# Editing a minibinder against flagellar protein FliT

The target is flagellar protein FliT from Candidatus Caldatribacterium.

Target sequence: MGREPLELLEELLKVTLEMHGEVLAGSLDRLPEYLTARQHLIDALGPLLQELGDADRSQALALLREIVEKDEEVRHWVEELLKRELTSLKEGQRTVQAMRAFRENLGGSASSRFIESEG

Starting binder: MSEEEMKKAQKKFEKLLKVLNILYRIHELYFYFSGDGEDEEQVKKVKEALEEAEKELEELLED

The two are predicted to dock like this:
């Protein structure tokens, strides 16, 4: 029923605005669900956009531009979080590697590798 | 940072990677429909960030 491209784009924008509002309020809990719903709409839109007449093209572009602008704000926030998590992982990895190397020095010849326990 | 905290961070990192990949697909749709060079730059940035993050995670898991 709502398979016309402009209607699907308006629904995509509606979901995008809801996602954006929750992200700005500090909530990421539902972000994957919003993105999955949007992917579903995008999959439906792909073939329909090819059938779009010239009269509707400028409105479709305006809707997509607004969607991308809101997505850009969400993406920036997600990328900042991802950078923070990566930094934490790298620092944690250095600590674990240093502790492991320190233990191996104290443990002496841990290279005995009991793979030859003669089973 | 403890190994327990590292595992929680890794799990969150993996979730964020999946989110970023889905966001990339939306930018890809706009790029193909519009031909907008500015959006092409954004798609490229997201793709590079995703590839770099995946590579860093793989290195952590290998070590």
């Amino acid at each position: 029923m709502g398979r016309e491209p402009l209607e699907l784009l308006e629904e995509l924008l509606k979901v995008t605005l809801e996602m954006h509002g929750e992200v700005l309020a500090g909530s990421l809990d539902r972000l994957p669900e919003y993105l999955t719903a949007r992917q579903h709409l995008i999959d439906a839109l792909g073939p329909l956009l090819q059938e779009l007449g010239d009269a509707d093209r400028s409105q479709a572009l305006a809707l997509l531009r607004e969607i991308v602008e809101k997505d850009e704000e969400v993406r920036h926030w997600v990328e900042e979080l991802l950078k923070r998590e990566l930094t934490s992982l790298k620092e944690g990895q250095r600590t674990v590697q240093a502790m492991r190397a320190f233990r191996e020095n104290l443990g002496g010849s841990a290279s005995s590798r009991f793979i030859e326990s003669e089973g | 940072m403890s190994e327990e905290e590292m595992k929680k961070a890794q799990k969150k990192f993996e979730k964020l990677l999946k989110v970023l990949n889905i966001l990339y697909r939306i930018h890809e749709l706009y790029f193909y429909f519009s031909g907008d060079g500015e959006d092409e730059e954004q798609v490229k940035k997201v793709k590079e960030a995703l590839e770099e993050a995946e590579k860093e995670l793989e290195e952590l898991l290998e070590d």

All structures and binding effects described here are computed rather than measured.

## Met6 to Glu

Each mutant is compared with the template, the best binder so far, initially the starting sequence. That sequence has no reliable modelled position on FliT, so Met6, in its first helix, has no assignable partners. With Glu here, predicted affinity falls. The mutant cannot be placed reliably either, and the edit is dropped.

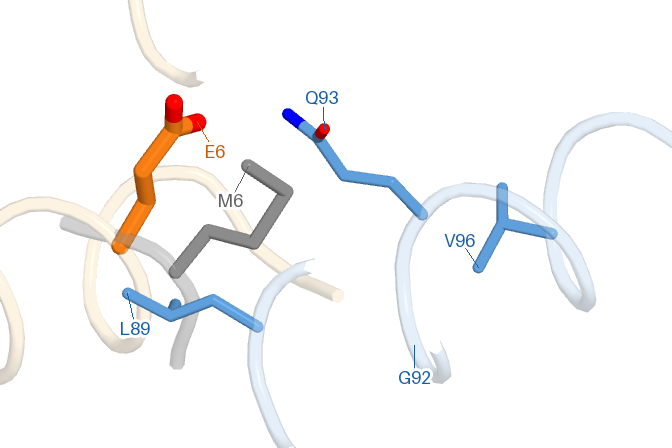
Met6 to Glu near FliT's Leu89, Gly92 and Gln93, with the old side chain gray, the new one orange and target residues blue. Here and below, any dashes link polar atoms that lie close in one sampled model; some don't hold up in repeat predictions, and the text doesn't count them.

## Ala53 to Glu

Ala53, in the binder's second helix, likewise has no known partners. The Glu mutant is predicted to be the weaker binder. Its placement remains uncertain, so contacts offer no explanation.

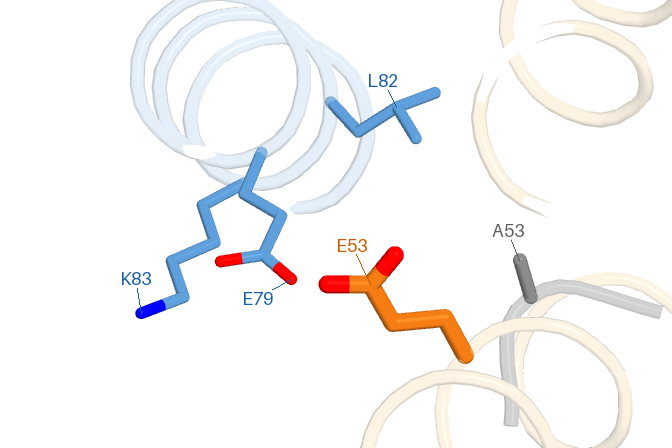
Ala53 to Glu, with FliT's Glu79, Leu82 and Lys83.

## Ile26 to Ala and Leu60 to Lys

These edits replace a hydrophobic residue in each binder helix, neither with established contacts. The modelled interaction weakens. No dependable binding mode emerges, and the template stays.

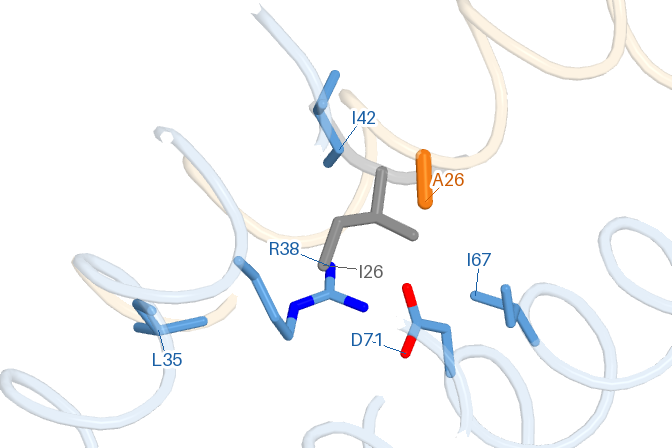
Ile26 to Ala, with FliT's Leu35, Ile42 and Ile67.

## Met1 to His and Lys12 to Tyr

Met1 is at the binder's tip and Lys12 in its first helix, their partners unknown. Predicted affinity goes down with this pair. The complex is still too uncertain to say why.

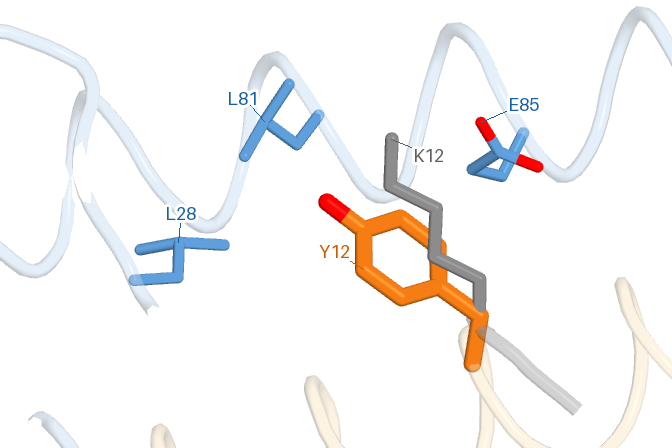
Lys12 to Tyr, with FliT's Leu28, Leu81 and Glu85.

## Glu3 to Pro

Glu3 begins the first helix and has no assignable contact. With Pro, computed affinity falls. Proline is often tolerated where a helix starts, and without a trustworthy complex the cause stays open.

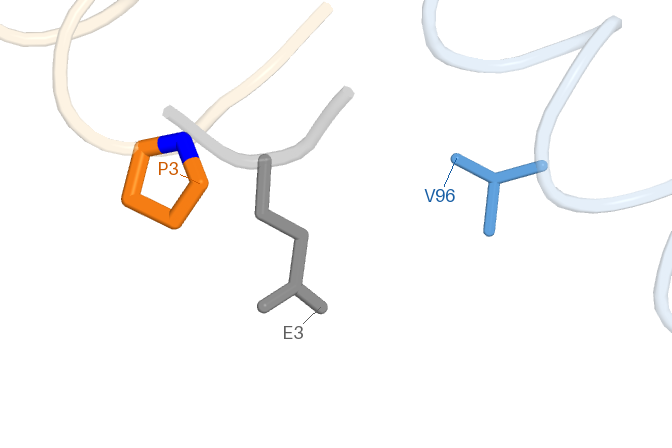
Glu3 to Pro, with FliT's Val96.

## Ala9 to Phe

This edit puts a large ring at a first-helix position with no established partners. The mutant is expected to bind more weakly. It too lacks a settled position, leaving the starting sequence as the template.

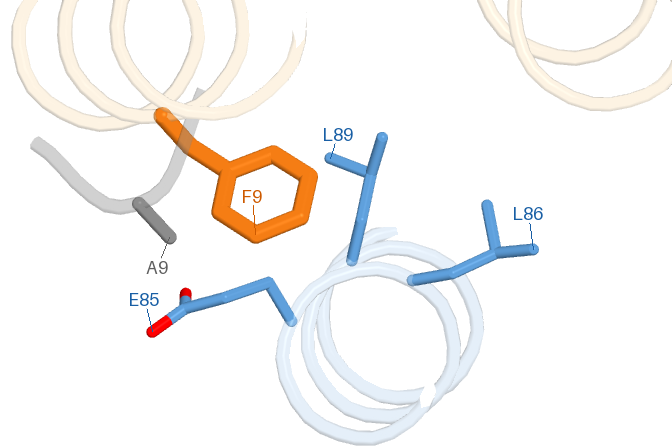
Ala9 to Phe, with FliT's Glu85, Leu86 and Leu89.

## Phe13 to Thr and Ile22 to Leu

Both residues lie in the first helix, with contacts undefined. The predicted interaction becomes far stronger, and this mutant becomes the template. The binder now docks convincingly, Thr13 against FliT's Leu86 and Leu22 against its Leu35. Removing a bulky ring may let the helix settle, or leucine's shape may fit better, but neither edit is tested alone.

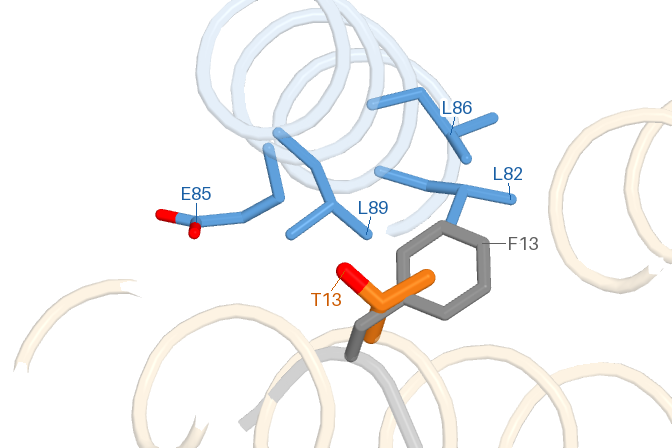
Phe13 to Thr, with FliT's Leu82, Glu85, Leu86 and Leu89.

## Leu16 to Pro

Leu16, midway along the first helix, rests on FliT's Val78, Leu81 and Leu82. Predicted affinity goes down sharply with Pro, and the edit is discarded. Reliable docking disappears. Proline cannot donate a backbone hydrogen bond, so it probably distorts the helix while removing a hydrophobic anchor.

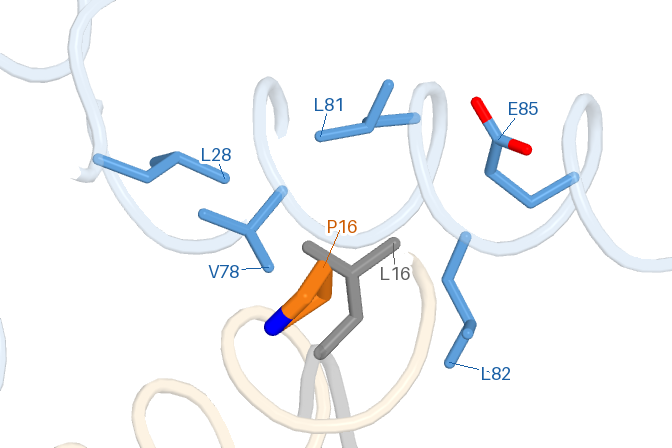
Leu16 to Pro, with FliT's Val78, Leu81 and Leu82.

## Gln10 to Thr and Arg25 to Lys

In the first helix, Gln10 grazes FliT's Leu89 and Arg25 lies against its Gln39. With both edits, predicted affinity rises, and both are carried forward. The new residues keep the same partners, while the binder's Met6 gains contact with Leu89. A subtle repositioning may be responsible, though neither edit can be singled out.

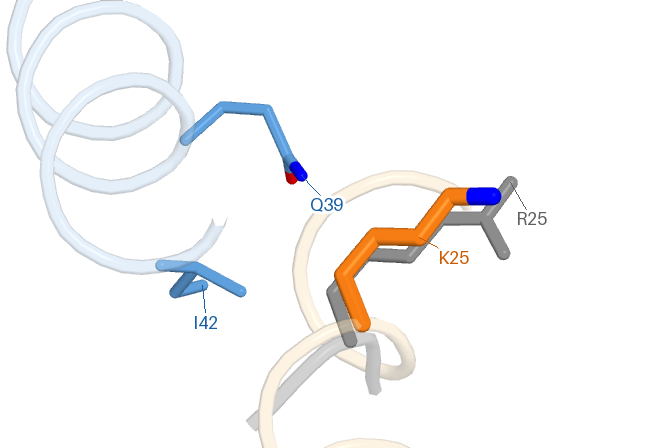
Arg25 to Lys, with FliT's Gln39 and Ile42.

## Lys25 to Tyr

The template's Lys25 leans on FliT's Gln39. The Tyr mutant is the weaker binder in the prediction, so Lys stays. Tyr still reaches Gln39, but the binder's Met1 loses FliT's Gly92, and its Ile26 loses FliT's Leu12. The rigid ring may shift the helix where a flexible chain would adapt.

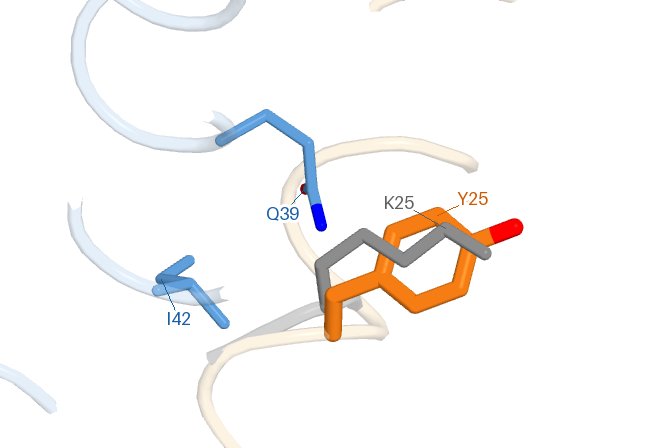
Lys25 to Tyr, with FliT's Gln39 and Ile42.

## Glu3 to Gln and Leu60 to Phe

Glu3 makes no lasting contact, while Leu60, near the second helix's end, meets FliT's Leu89, Lys90 and Gln93. The modelled interaction weakens, and the pair is dropped. Gln3 stays clear of the target, and Phe60 loses Lys90. The binder's Met1 and Tyr32 also part from FliT's Gly92 and Gln50, respectively. A poorly fitting ring is plausible, although Gln3 may contribute.

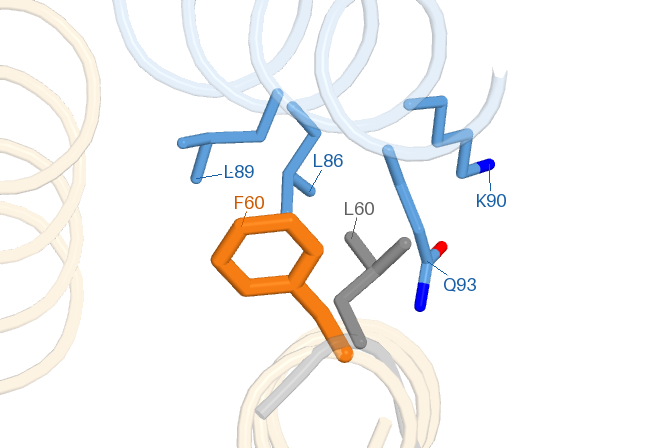
Leu60 to Phe, with FliT's Leu89, Lys90 and Gln93.

## Leu60 to Ile

This edit moves the branch point of the side chain touching FliT's Leu89, Lys90 and Gln93. Predicted affinity stays about the same, and the template keeps Leu. Ile retains those partners, while the binder's Glu56 gains FliT's Leu86 and its Tyr32 loses Gln50. The site seems to accept either aliphatic shape.

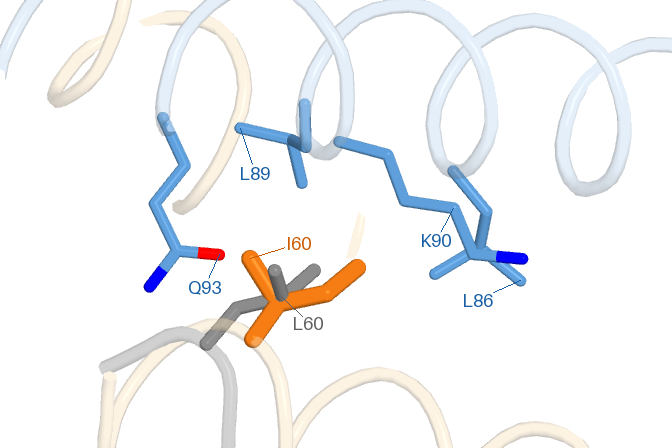
Leu60 to Ile, with FliT's Leu89, Lys90 and Gln93.

## Tyr30 to Leu

Tyr30, late in the first helix, covers FliT's Leu64, Arg65 and Val68 and hydrogen-bonds to Arg65. With Leu, computed affinity rises, making this the new template. Leu keeps that packing without the hydrogen bond, and the binder's Asp36 and Asp39 now form salt bridges with Arg65. Removing the ring probably frees the arginine to reach them. Elsewhere, the binder's Glu56 gains FliT's Leu86, and its Ile26 loses Leu12.

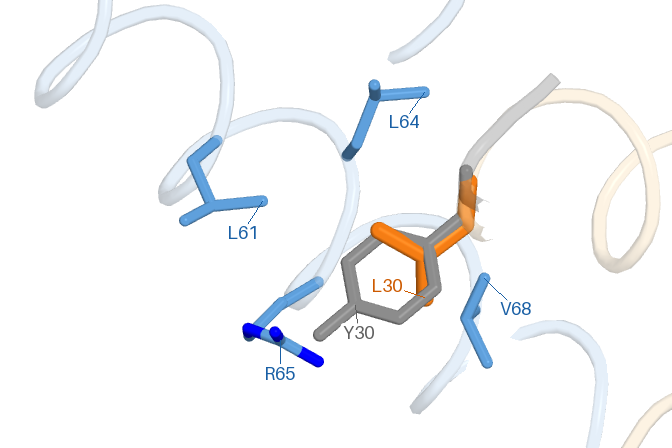
Tyr30 to Leu, with FliT's Leu64, Arg65 and Val68.

## Leu16 to Arg and Glu56 to Asp

Leu16 sits on FliT's Val78, Leu81 and Leu82. Glu56, in the second helix, touches FliT's Leu86 and forms a salt bridge with its Lys90. The mutant is predicted to be a much weaker binder and is set aside.

Arg16 leaves Val78 and Leu81, contacts FliT's Leu28 and pairs with its Glu85, which loses its bridge to the binder's Lys12. The shorter Asp56 holds no steady contact. Charge in a hydrophobic patch and insufficient reach could both be costly, and a new hydrogen bond from the binder's Thr13 to Glu85 does not compensate.

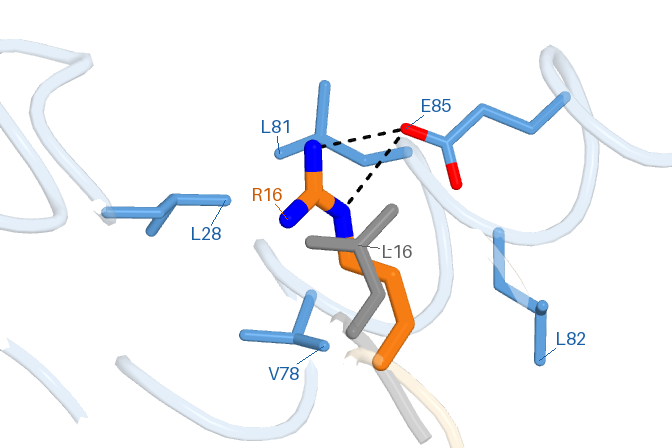
Leu16 to Arg, with FliT's Leu28, Val78, Leu81, Leu82 and Glu85.

## Leu30 to Phe and Glu56 to Gln

Leu30 contacts FliT's Leu64, Arg65 and Val68, while Glu56 pairs with its Lys90. The predicted interaction is greatly weakened, so the template stands. Phe30 keeps the same neighbours, but the bridges from the binder's Asp36 and Asp39 to Arg65 vanish, echoing their absence with Tyr30. Neutral Gln56 offers Lys90 a hydrogen bond in place of a salt bridge. Both losses probably matter, in unknown proportion.

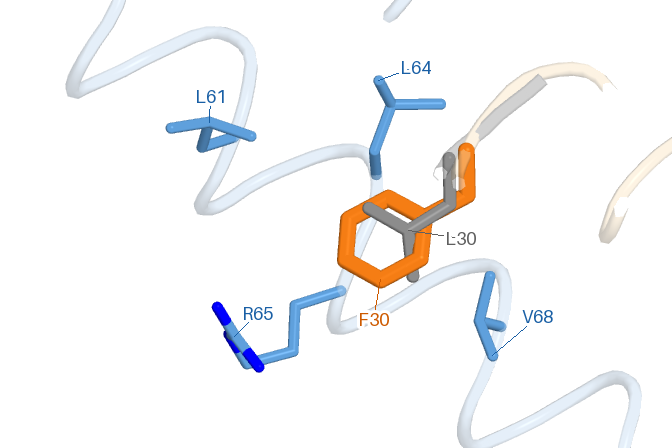
Leu30 to Phe, with FliT's Leu64, Arg65 and Val68.

## Leu23 to Ile

Leu23, in the first helix, touches FliT's Leu35, Asp71, Val74 and Arg75. Predicted affinity goes up with Ile, which enters the template. Ile gives up Leu35, but the binder's Lys18 now reaches it, and its Leu22 gains FliT's Gln39 and Ile42. Meanwhile the binder's Leu20 loses Val78 and Glu79, and its Lys25 loses Gln39. Branching nearer the backbone may seat the helix more favorably.

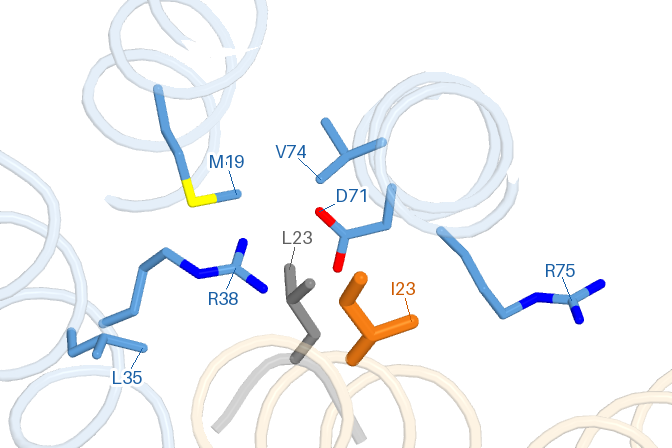
Leu23 to Ile, with FliT's Leu35, Asp71, Val74 and Arg75.

## Leu16 to Trp and Gln42 to Arg

Leu16 occupies FliT's patch of Val78, Leu81 and Leu82, while Gln42, in the second helix, only brushes its Glu72 and Arg75. With these edits, predicted affinity falls, and neither is kept. Trp16 retains the patch and adds FliT's Val23, Leu28, Leu31 and Trp77, while Arg42 skims its Val68 and Glu72. The broader contact does not explain the decline. Trp may crowd the site, or Arg42 may be repelled by FliT's Arg75.

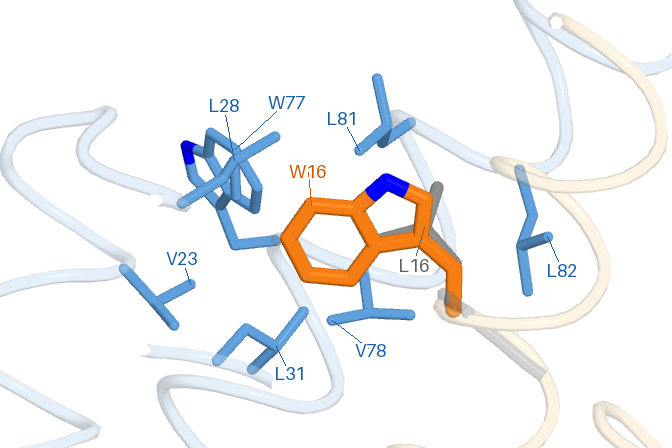
Leu16 to Trp, with FliT's Val23, Leu28, Leu31, Trp77, Val78, Leu81 and Leu82.

## The final design

The best design carries Gln10 to Thr, Phe13 to Thr, Ile22 to Leu, Leu23 to Ile, Arg25 to Lys and Tyr30 to Leu. It docks confidently and is predicted to bind far better than the start.

Final binder: MSEEEMKKATKKTEKLLKVLNLIYKIHELLFYFSGDGEDEEQVKKVKEALEEAEKELEELLED

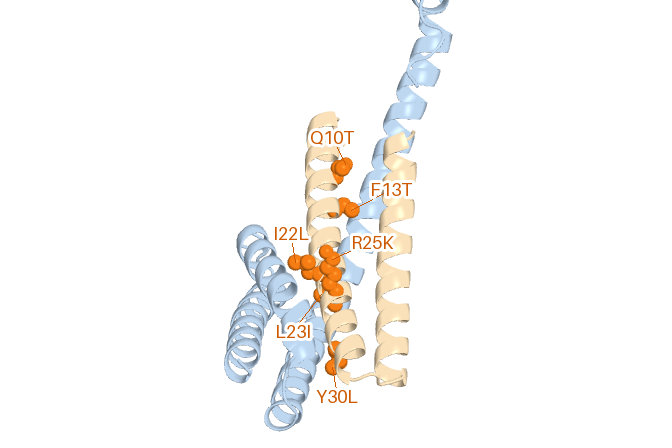
The final complex, with FliT pale blue, the binder pale orange and side chains that differ from the start as orange spheres.

## What FliT wants from a binder

The predictions favor an unbroken first helix laying medium-sized aliphatic side chains along FliT's helices. The binder's Leu16 meets FliT's Val78, Leu81 and Leu82, Leu22 meets Leu35 and Ile42, Ile23 meets Val74, and Leu30 meets Leu64 and Val68. Thr13 is favored together with Leu22, and position 60 accepts Leu or Ile. The binder's Phe33, never varied, lies among FliT's Leu49, Leu52, Leu61 and Leu64.

Around this core, the models favor complementary charges: the binder's Asp36 and Asp39 for FliT's Arg65, Lys12 for Glu85, and Glu56 for Lys90, where both length and charge appear useful.

They disfavor proline at binder position 16 and aromatic rings at 25 and 30. Less certainly, since these edits come in pairs, they argue against Arg or Trp at 16, Phe at 13 or 60, and Asp or Gln at 56.